# Tuning a helical minibinder, swap by swap

A tryptophan sits in a long loop of the target, its broad aromatic ring among leucines and prolines. It is the landmark of a site on a bacterial NADH:ubiquinone oxidoreductase 30kDa subunit domain-containing protein, paired here with a 73-residue minibinder.

Target sequence: MAKKTVVKKPEELLQEACELLKMWTVSENAPEENRLDIVINGNELKECVRALVAAKWGYLAAISTLDHPEYSIVESSNEKAVVPDRGSVEVLYHFCNGAAITTLRVTLPYENNKVESICDIIPSATLYEREAMELMGIEFVGTPNVDHLLLPDGWPANTYPLRKAFTGLEKKEEK

Starting binder: GERERAREAVARIYREQLEPYSEIFESLFAQLPKTGGDDDEPPAPELLPLLVRLLPFMAIKLLLAVAAERRHQ

Computed backbone of the complex, before any changes:
């Protein structure tokens, strides 16, 4: 027995992820030690996930979402206000491999707020996709389960608690 | 070591996820009538059921973050 178990350094693991994803990478950012954020186009998400899985590059640890509203002038009497009426959401797919984290970042505009489900590649993603769908309003095309996890019956349509525009439930829709 | 840092990285991901849920909870909680309150308008009927479901969900995320930080499973 001449060799012990080979343990790759986080830098080597991140370089491997970088090379695996090179053809789809729009931009890269290293937000901290041992982390690499890779921006991709949403329509190439499944190819990126397949590449990581085929290479056995770690595992999917979580899916996170961020809201990026834009603001415009709201038509009101003589008053101008900043009101979100355009924006995008970001979906972050965190893959962990040892101490290394590769995060795929996908941006979806509100008017086309959908991306392919990855559940046919990684079945355990279903809980994360359901969470993001009901709280941020992202459609995961082909996701196996669309039932609510958290939102109660009677929750108003098109009202997403993780959106920055959300301030509570409005009485206006009662009428 | 390397294994310790892997746990720390995962713990940070769970903590980052928890922050927006805490903001939702605080925002919705603020819509409840204050004790001895001056606002008698009833809250929307969907508000309390969401708060009730959100607490255990946030607790699970917090427990995952704490477990990762302590490096015990």
């Amino acid at each position: 027995m001449a060799k012990k178990t080979v343990v790759k350094k986080p830098e080597e693991l991140l370089q491997e992820a970088c090379e695996l994803l090179k053809m789809w990478t729009v931009s890269e950012n290293a937000p901290e030690e041992n982390r690499l954020d890779i921006v991709i186009n949403g329509n190439e998400l499944k190819e990126c996930v397949r590449a990581l899985v085929a290479a056995k590059w770690g595992y999917l640890a979580a899916i996170s979402t961020l809201d990026h509203p834009e603001y415009s002038i709201v038509e009101s009497s003589n008053e101008k206000a900043v009101v979100p009426d355009r924006g995008s959401v970001e979906v972050l797919y965190h893959f962990c491999n040892g101490a290394a984290i590769t995060t795929l970042r996908v941006t979806l505009p509100y008017e086309n707020n959908k991306v392919e489900s990855i559940c046919d590649i990684i079945p355990s993603a279903t809980l994360y996709e359901r969470e993001a769908m009901e709280l941020m309003g992202i459609e995961f095309v082909g996701t196996p389960n669309v039932d609510h996890l958290l939102l109660p019956d009677g929750w108003p349509a098109n009202t997403y608690p993780l959106r920055k525009a959300f301030t509570g439930l409005e009485k206006k829709e009662e009428k | 070591g390397e294994r310790e840092r892997a746990r720390e990285a995962v713990a940070r991901i769970y903590r980052e996820q928890l922050e927006p849920y805490s903001e939702i909870f605080e925002s919705l909680f603020a819509q409840l009538p204050k004790t001895g309150g001056d606002d008698d308008e009833p809250p929307a009927p969907e508000l309390l059921p969401l708060l009730v479901r959100l607490l255990p969900f946030m607790a699970i995320k917090l427990l995952l973050a704490v477990a990762a930080e302590r490096r015990h499973q």

All structures and binding outcomes here are computed, not measured. Each mutant is built from and compared with the reference, the best design so far. Swaps always name binder residues.

## 1. A6→G

With A6→G, predicted binding holds steady. In the first helix, alanine rests against the target's G98 and A99, which glycine only brushes. The methyl group appears dispensable, and the starting design remains the reference.

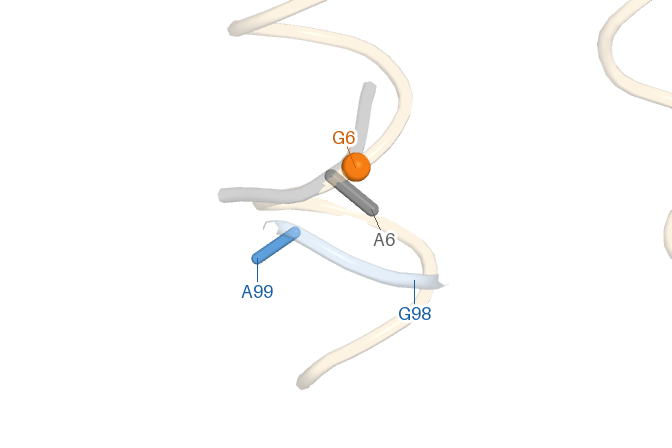
A6→G beside target G98 and A99, with the old side chain gray, the new one orange and target residues blue. The close-ups each come from a single predicted structure, whose polar contacts are dashed; the text goes by what most predictions agree on, which may be fewer bonds.

## 2. R12→Y/Y14→H/E46→L

With R12→Y/Y14→H/E46→L, the binder's modelled hold loosens. Tyrosine 12 gives up arginine's salt bridge to target E32 and leans on target R35, which loses its own bridge to binder E16. Position 14 stays marginal, while leucine 46 meets target P152 and W155. Lost charge pairing may explain the decline, but this mutant cannot separate the swaps.

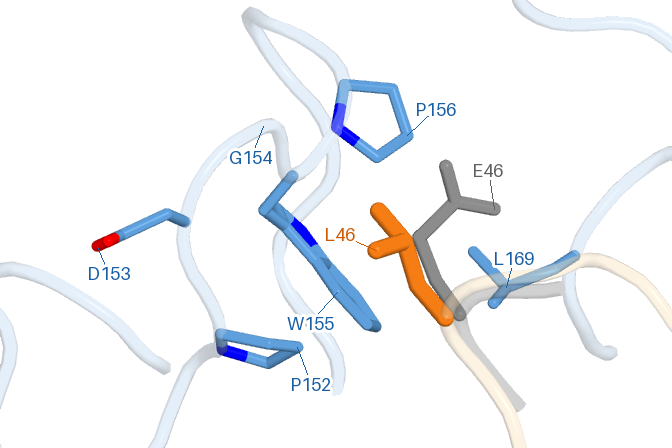
E46→L near target P152, G154, W155 and L169.

## 3. E46→D

For E46→D, computed binding goes down. The glutamate, in the second helix, lies against target G154 and W155; the aspartate mutant cannot be placed reliably. Since the charge is unchanged, shorter reach or aspartate's lower helix propensity may be responsible.

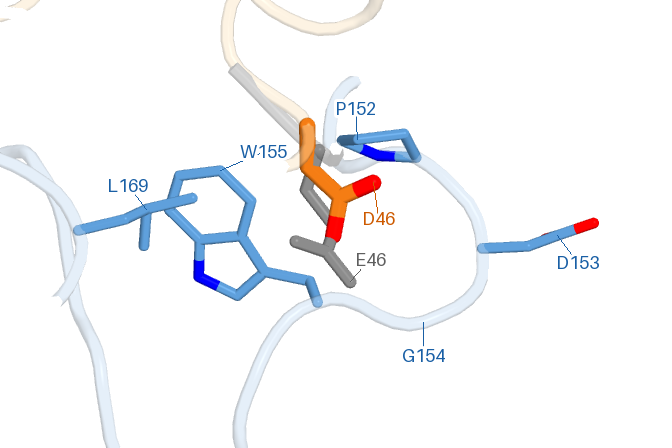
E46→D beside the target loop from P152 to W155.

## 4. Y14→W/Y21→E/L50→A

Modelling suggests that Y14→W/Y21→E/L50→A costs much of the binder's affinity. In the reference, binder Y21 hydrogen-bonds to target E131, and binder L50 nestles against target L150, P152 and W155. The mutant's pose is uncertain, but glutamate could repel that target carboxylate and alanine could leave a hollow. The tryptophan's share is unknown.

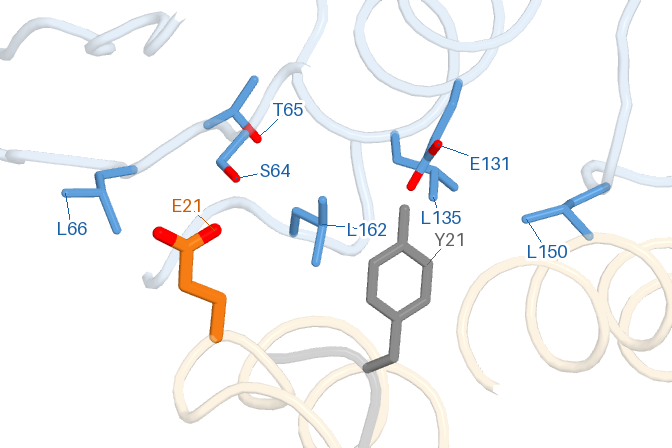
Y21→E laid onto the reference pose, near target E131, L135 and L162.

## 5. E41→A

For E41→A, the model expects binding to hold. This loop glutamate forms a salt bridge with target K171, whereas alanine merely grazes target K172. Charge pairs on flexible loops often contribute little, which may be the case here.

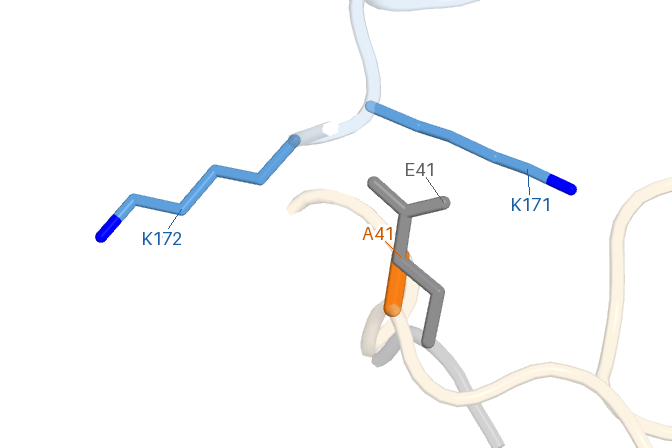
E41→A with target K171 and K172.

## 6. Y14→D/L50→R/L54→F

Y14→D/L50→R/L54→F modifies both helices, and predicted affinity falls sharply. No dependable pose emerges. Binder Y14 and L54 only skim the target beforehand, so suspicion falls on the charge that arginine brings to a hydrophobic patch, though no swap is isolated.

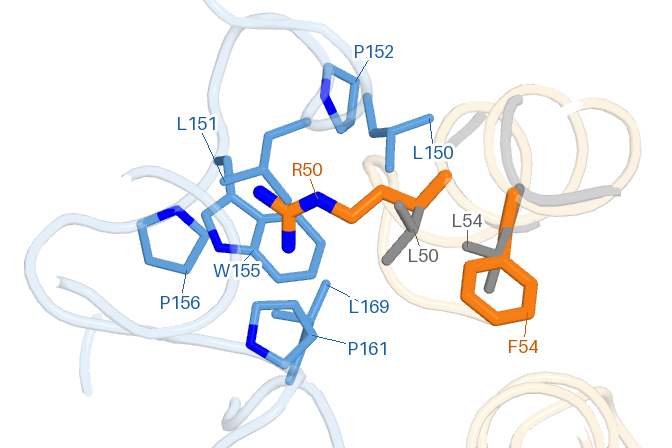
L50→R/L54→F laid onto the reference pose, near target L150, P152 and W155.

## 7. A9→G

With A9→G, predicted binding stays about level. Alanine's contact with target I101 fades to a light touch. As at position 6, a methyl group can apparently go at little cost, but without benefit.

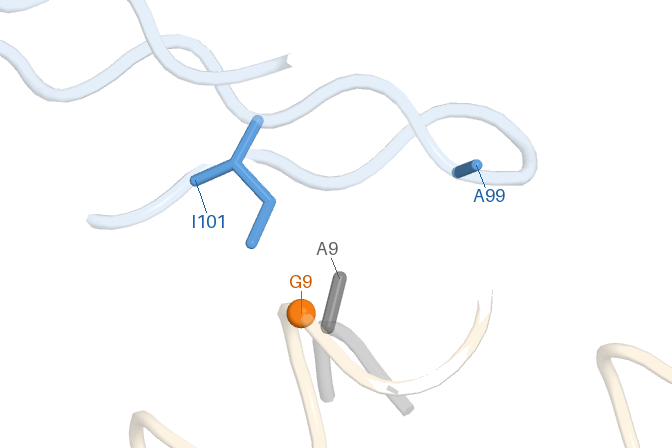
A9→G beside target A99 and I101.

## 8. Y21→H

With Y21→H, the modelled grip loosens greatly. Tyrosine fits against target L135 and L162 while hydrogen-bonding to target E131. Histidine yields no trustworthy pose, and is probably too short and polar to do both jobs. This lone swap shows that position 21 matters in itself.

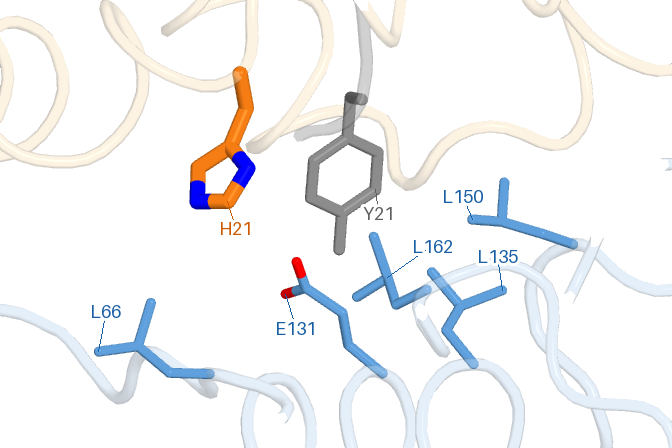
Y21→H overlaid on the reference pose, with target E131, L135 and L162.

## 9. E46→Q

On swapping E46→Q, computed binding stays put. Glutamine keeps the contacts with target G154 and W155 and adds a hydrogen bond to the G154 backbone, while binder L50 slips off target L150. Removing the charge does not seem sufficient for a gain.

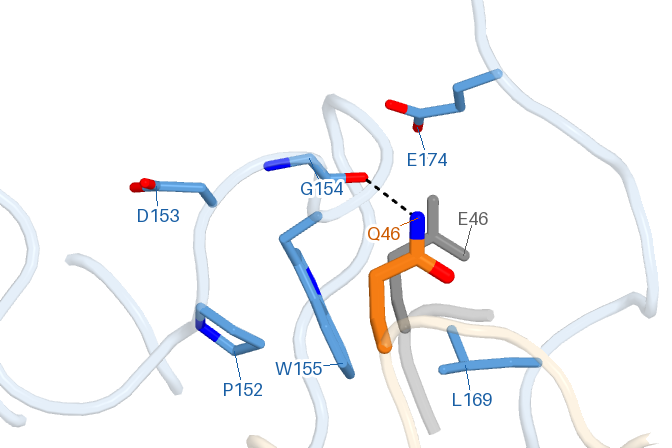
E46→Q near target P152, G154 and W155.

## 10. Y21→P

Modelling suggests a large loss of affinity upon Y21→P. The binder's placement becomes uncertain. Proline cannot reproduce tyrosine's reach toward target E131, L135 and L162, and it may further distort a helix that already has a proline at position 20.

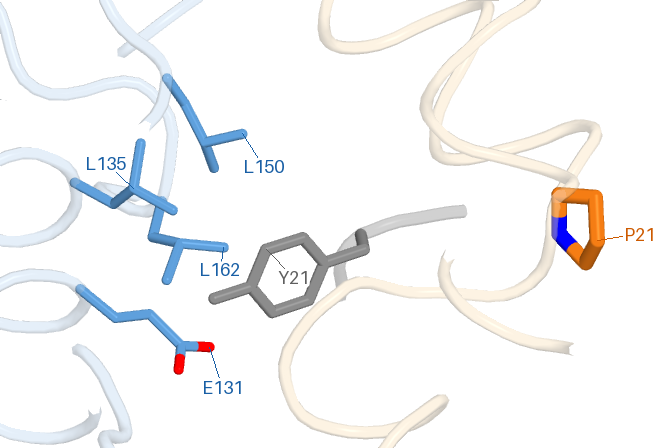
Y21→P laid onto the reference pose, with target E131, L135 and L162.

## 11. E16→K/L50→H/L54→D

For E16→K/L50→H/L54→D, the model expects binding to fall steeply. Without a reliable pose, the reasons are conjecture: lysine replaces a salt bridge to target R35 with a like charge, while histidine and aspartate bring polar groups toward target L150. Any of these could contribute.

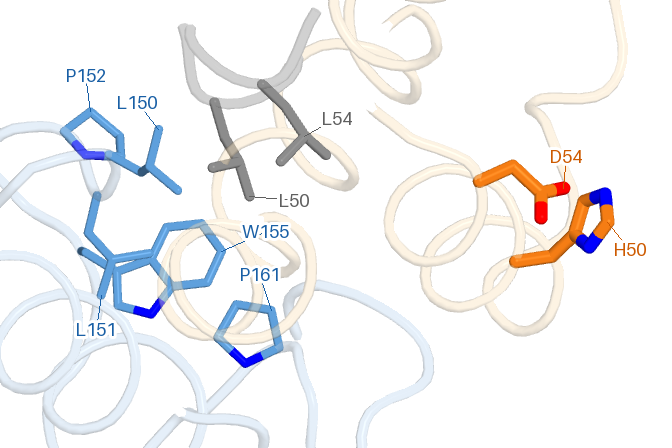
L50→H/L54→D overlaid on the reference pose, near target L150, P152 and W155.

## 12. E2→Y/A6→Y/E16→W

Through E2→Y/A6→Y/E16→W the first helix acquires aromatic rings, and predicted affinity falls. The original residues meet target P10, the G98–A99 turn and R35, respectively; where the replacements settle is unclear. Tryptophan cannot keep the salt bridge, and tyrosine 6 may crowd the turn.

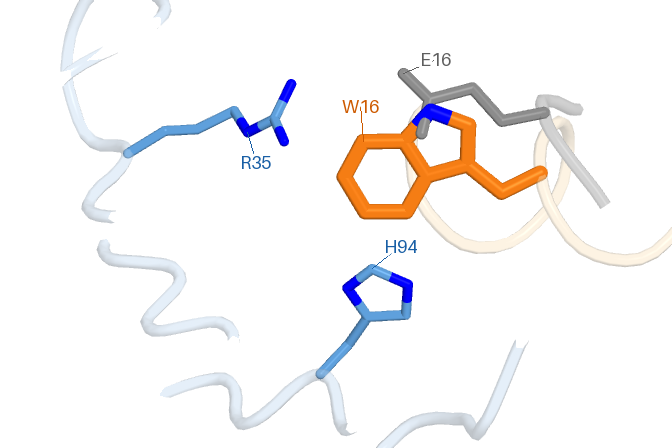
E16→W beside target R35 and H94.

## 13. L50→Y

With L50→Y, predicted binding weakens drastically. Leucine's fit against target L150, P152 and W155 gives way to an unresolved arrangement. Taken with the earlier mixed mutants carrying alanine, arginine or histidine here, this suggests a need for a medium-sized nonpolar side chain.

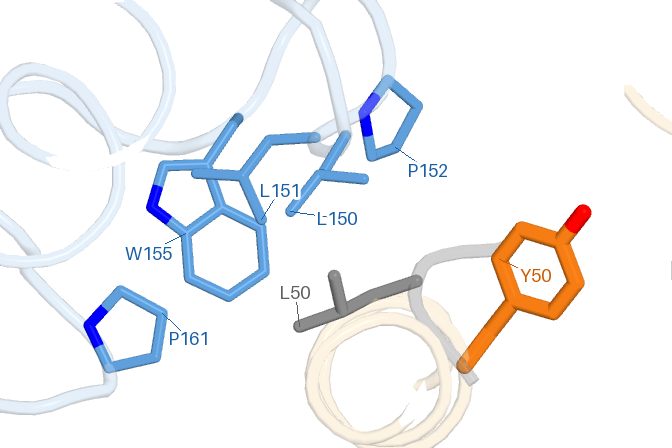
L50→Y among target L150, P152, W155 and P161.

## 14. E46→L

With E46→L alone, the modelled hold tightens. Glutamate lies against target G154 and W155, whereas leucine settles on target P152 and W155. Binder L54 also gains contact with target L150, and binder E2 with target V7.

Proline and tryptophan rings plausibly prefer a hydrocarbon neighbour, which neither aspartate nor glutamine provides. In mutant 2, the accompanying swaps evidently masked this benefit. E46→L is carried forward in the new reference.

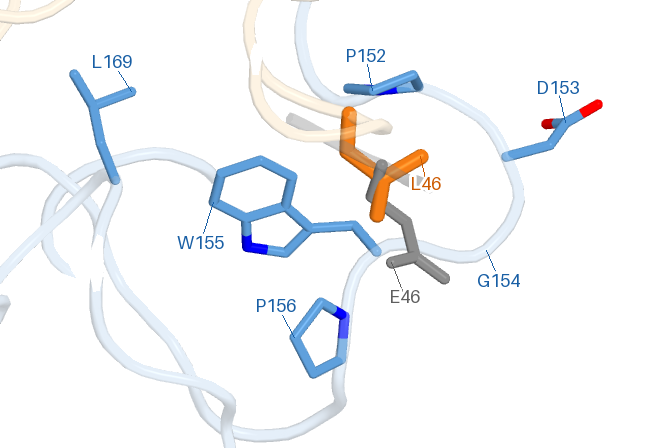
E46→L with target P152, G154, W155 and L169.

## 15. P20→I

After P20→I, computed binding goes up. In the current reference, proline only grazes target L162. Isoleucine reaches target L66, and binder L50 gains contact with target P161. Added hydrophobic burial and a more regular first helix could both help. This mutant becomes the reference.

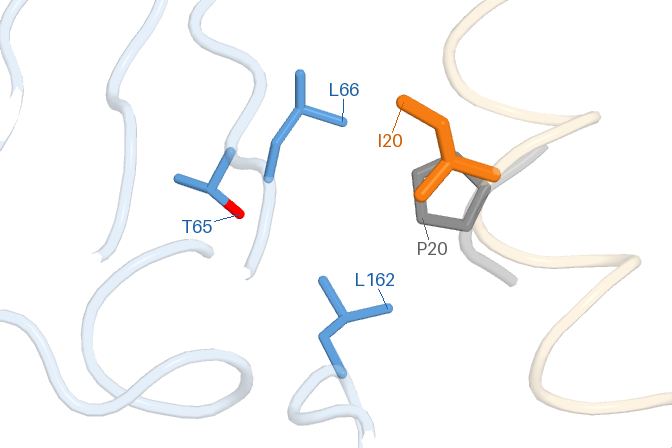
P20→I near target T65, L66 and L162.

## 16. S27→L/P49→T/H72→Q

Modelling suggests that the binder gains affinity upon S27→L/P49→T/H72→Q. Serine 27 has no lasting contact, but leucine lies against target F166 and T167. Nearby, binder I24 shifts from target L162 to P161 and F166, and binder L28 leaves F166. Threonine 49 keeps proline's contact with target P152.

At position 72, histidine's hydrogen bonds to the target backbone at K56 and G58 give way to glutamine's bonds with target N97 and the G98 backbone; contact with target Y59 persists. No swap can claim the gain alone, and all three enter the reference.

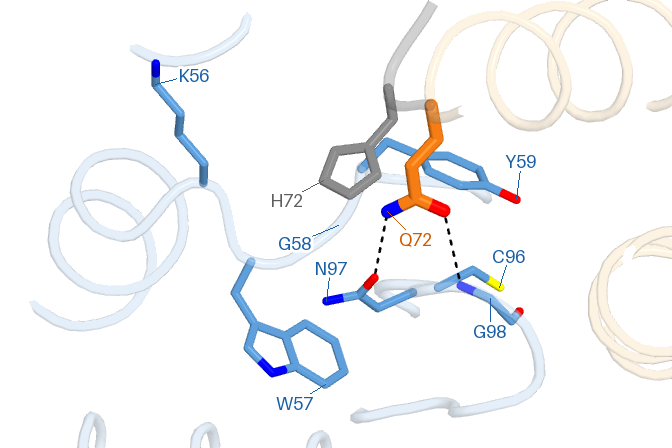
H72→Q among target K56, G58, Y59, N97 and G98.

## 17. R5→A/I24→L/A67→V

For R5→A/I24→L/A67→V, the model expects little change in binding. Leucine 24 retains target P161 and F166 and adds L162, while binder E41 regains its bridge to target K171. Position 5 remains peripheral, and position 67 makes no steady contact. Extra contacts need not bring a gain, and the reference stands.

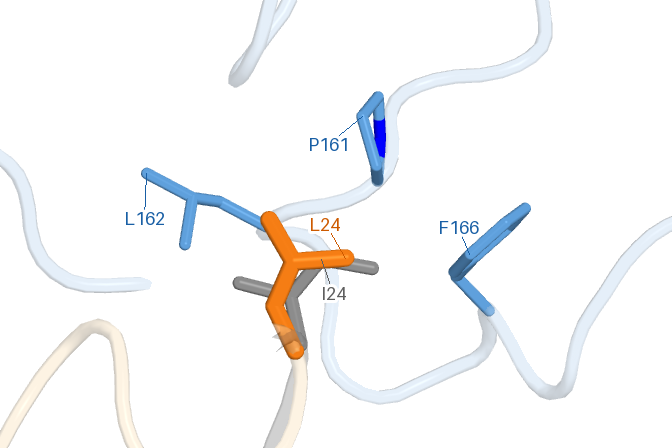
I24→L beside target P161, L162 and F166.

## 18. K61→R

K61→R modifies the second helix, and predicted affinity falls. Arginine keeps lysine's contact with target Y128 and salt bridge to target E131. It also bonds to the backbone of target I63, which binder Q17 loses as a partner. Binder I24 and F57 lose contact with target F166 and L127, respectively. The bulkier group may unsettle the surrounding fit, and the swap is dropped.

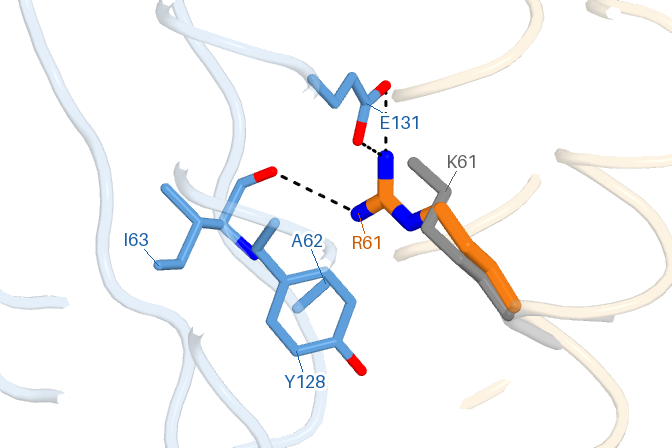
K61→R with target A62, I63, Y128 and E131.

## The resulting design

Mutant 16 is the overall best, carrying P20→I/S27→L/E46→L/P49→T/H72→Q. It is predicted to bind far better than the start, with a confidently modelled interface.

Final binder: GERERAREAVARIYREQLEIYSEIFELLFAQLPKTGGDDDEPPAPLLLTLLVRLLPFMAIKLLLAVAAERRQQ

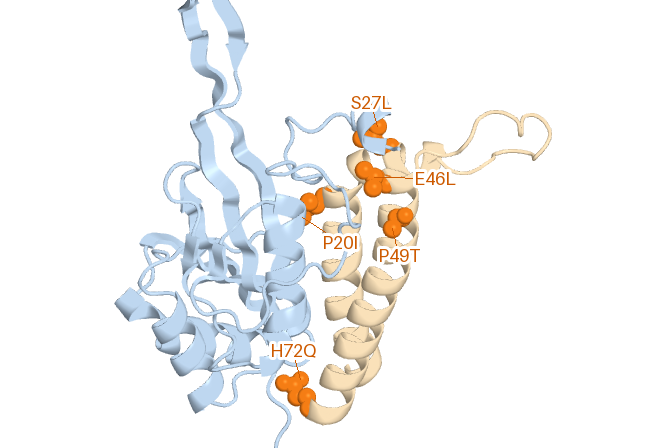
The final complex, with the target pale blue, the binder pale orange and side chains that differ from the start as orange spheres.

## What this target wants

The predictions favor keeping binder Y21, whose ring and hydroxyl suit the mixed surface of target L135, L162 and E131, and binder L50, which fits beside target L150 and W155. Around these anchors they favor aliphatic side chains: leucine at 46 against target W155, and isoleucine at 20 against target L66. Leucine 27, threonine 49 and glutamine 72 are supported only as a set.

Among charged positions, lysine is preferred to arginine at 61. The salt bridges from binder R12 and E16 to target E32 and R35 look worth keeping, though that evidence comes from combined swaps. Binder positions 6 and 9 each tolerate glycine, and 41 tolerates alanine. The predictions disfavor aspartate at 46 and, most strongly, shorter replacements for Y21 or a bulky or polar residue at 50.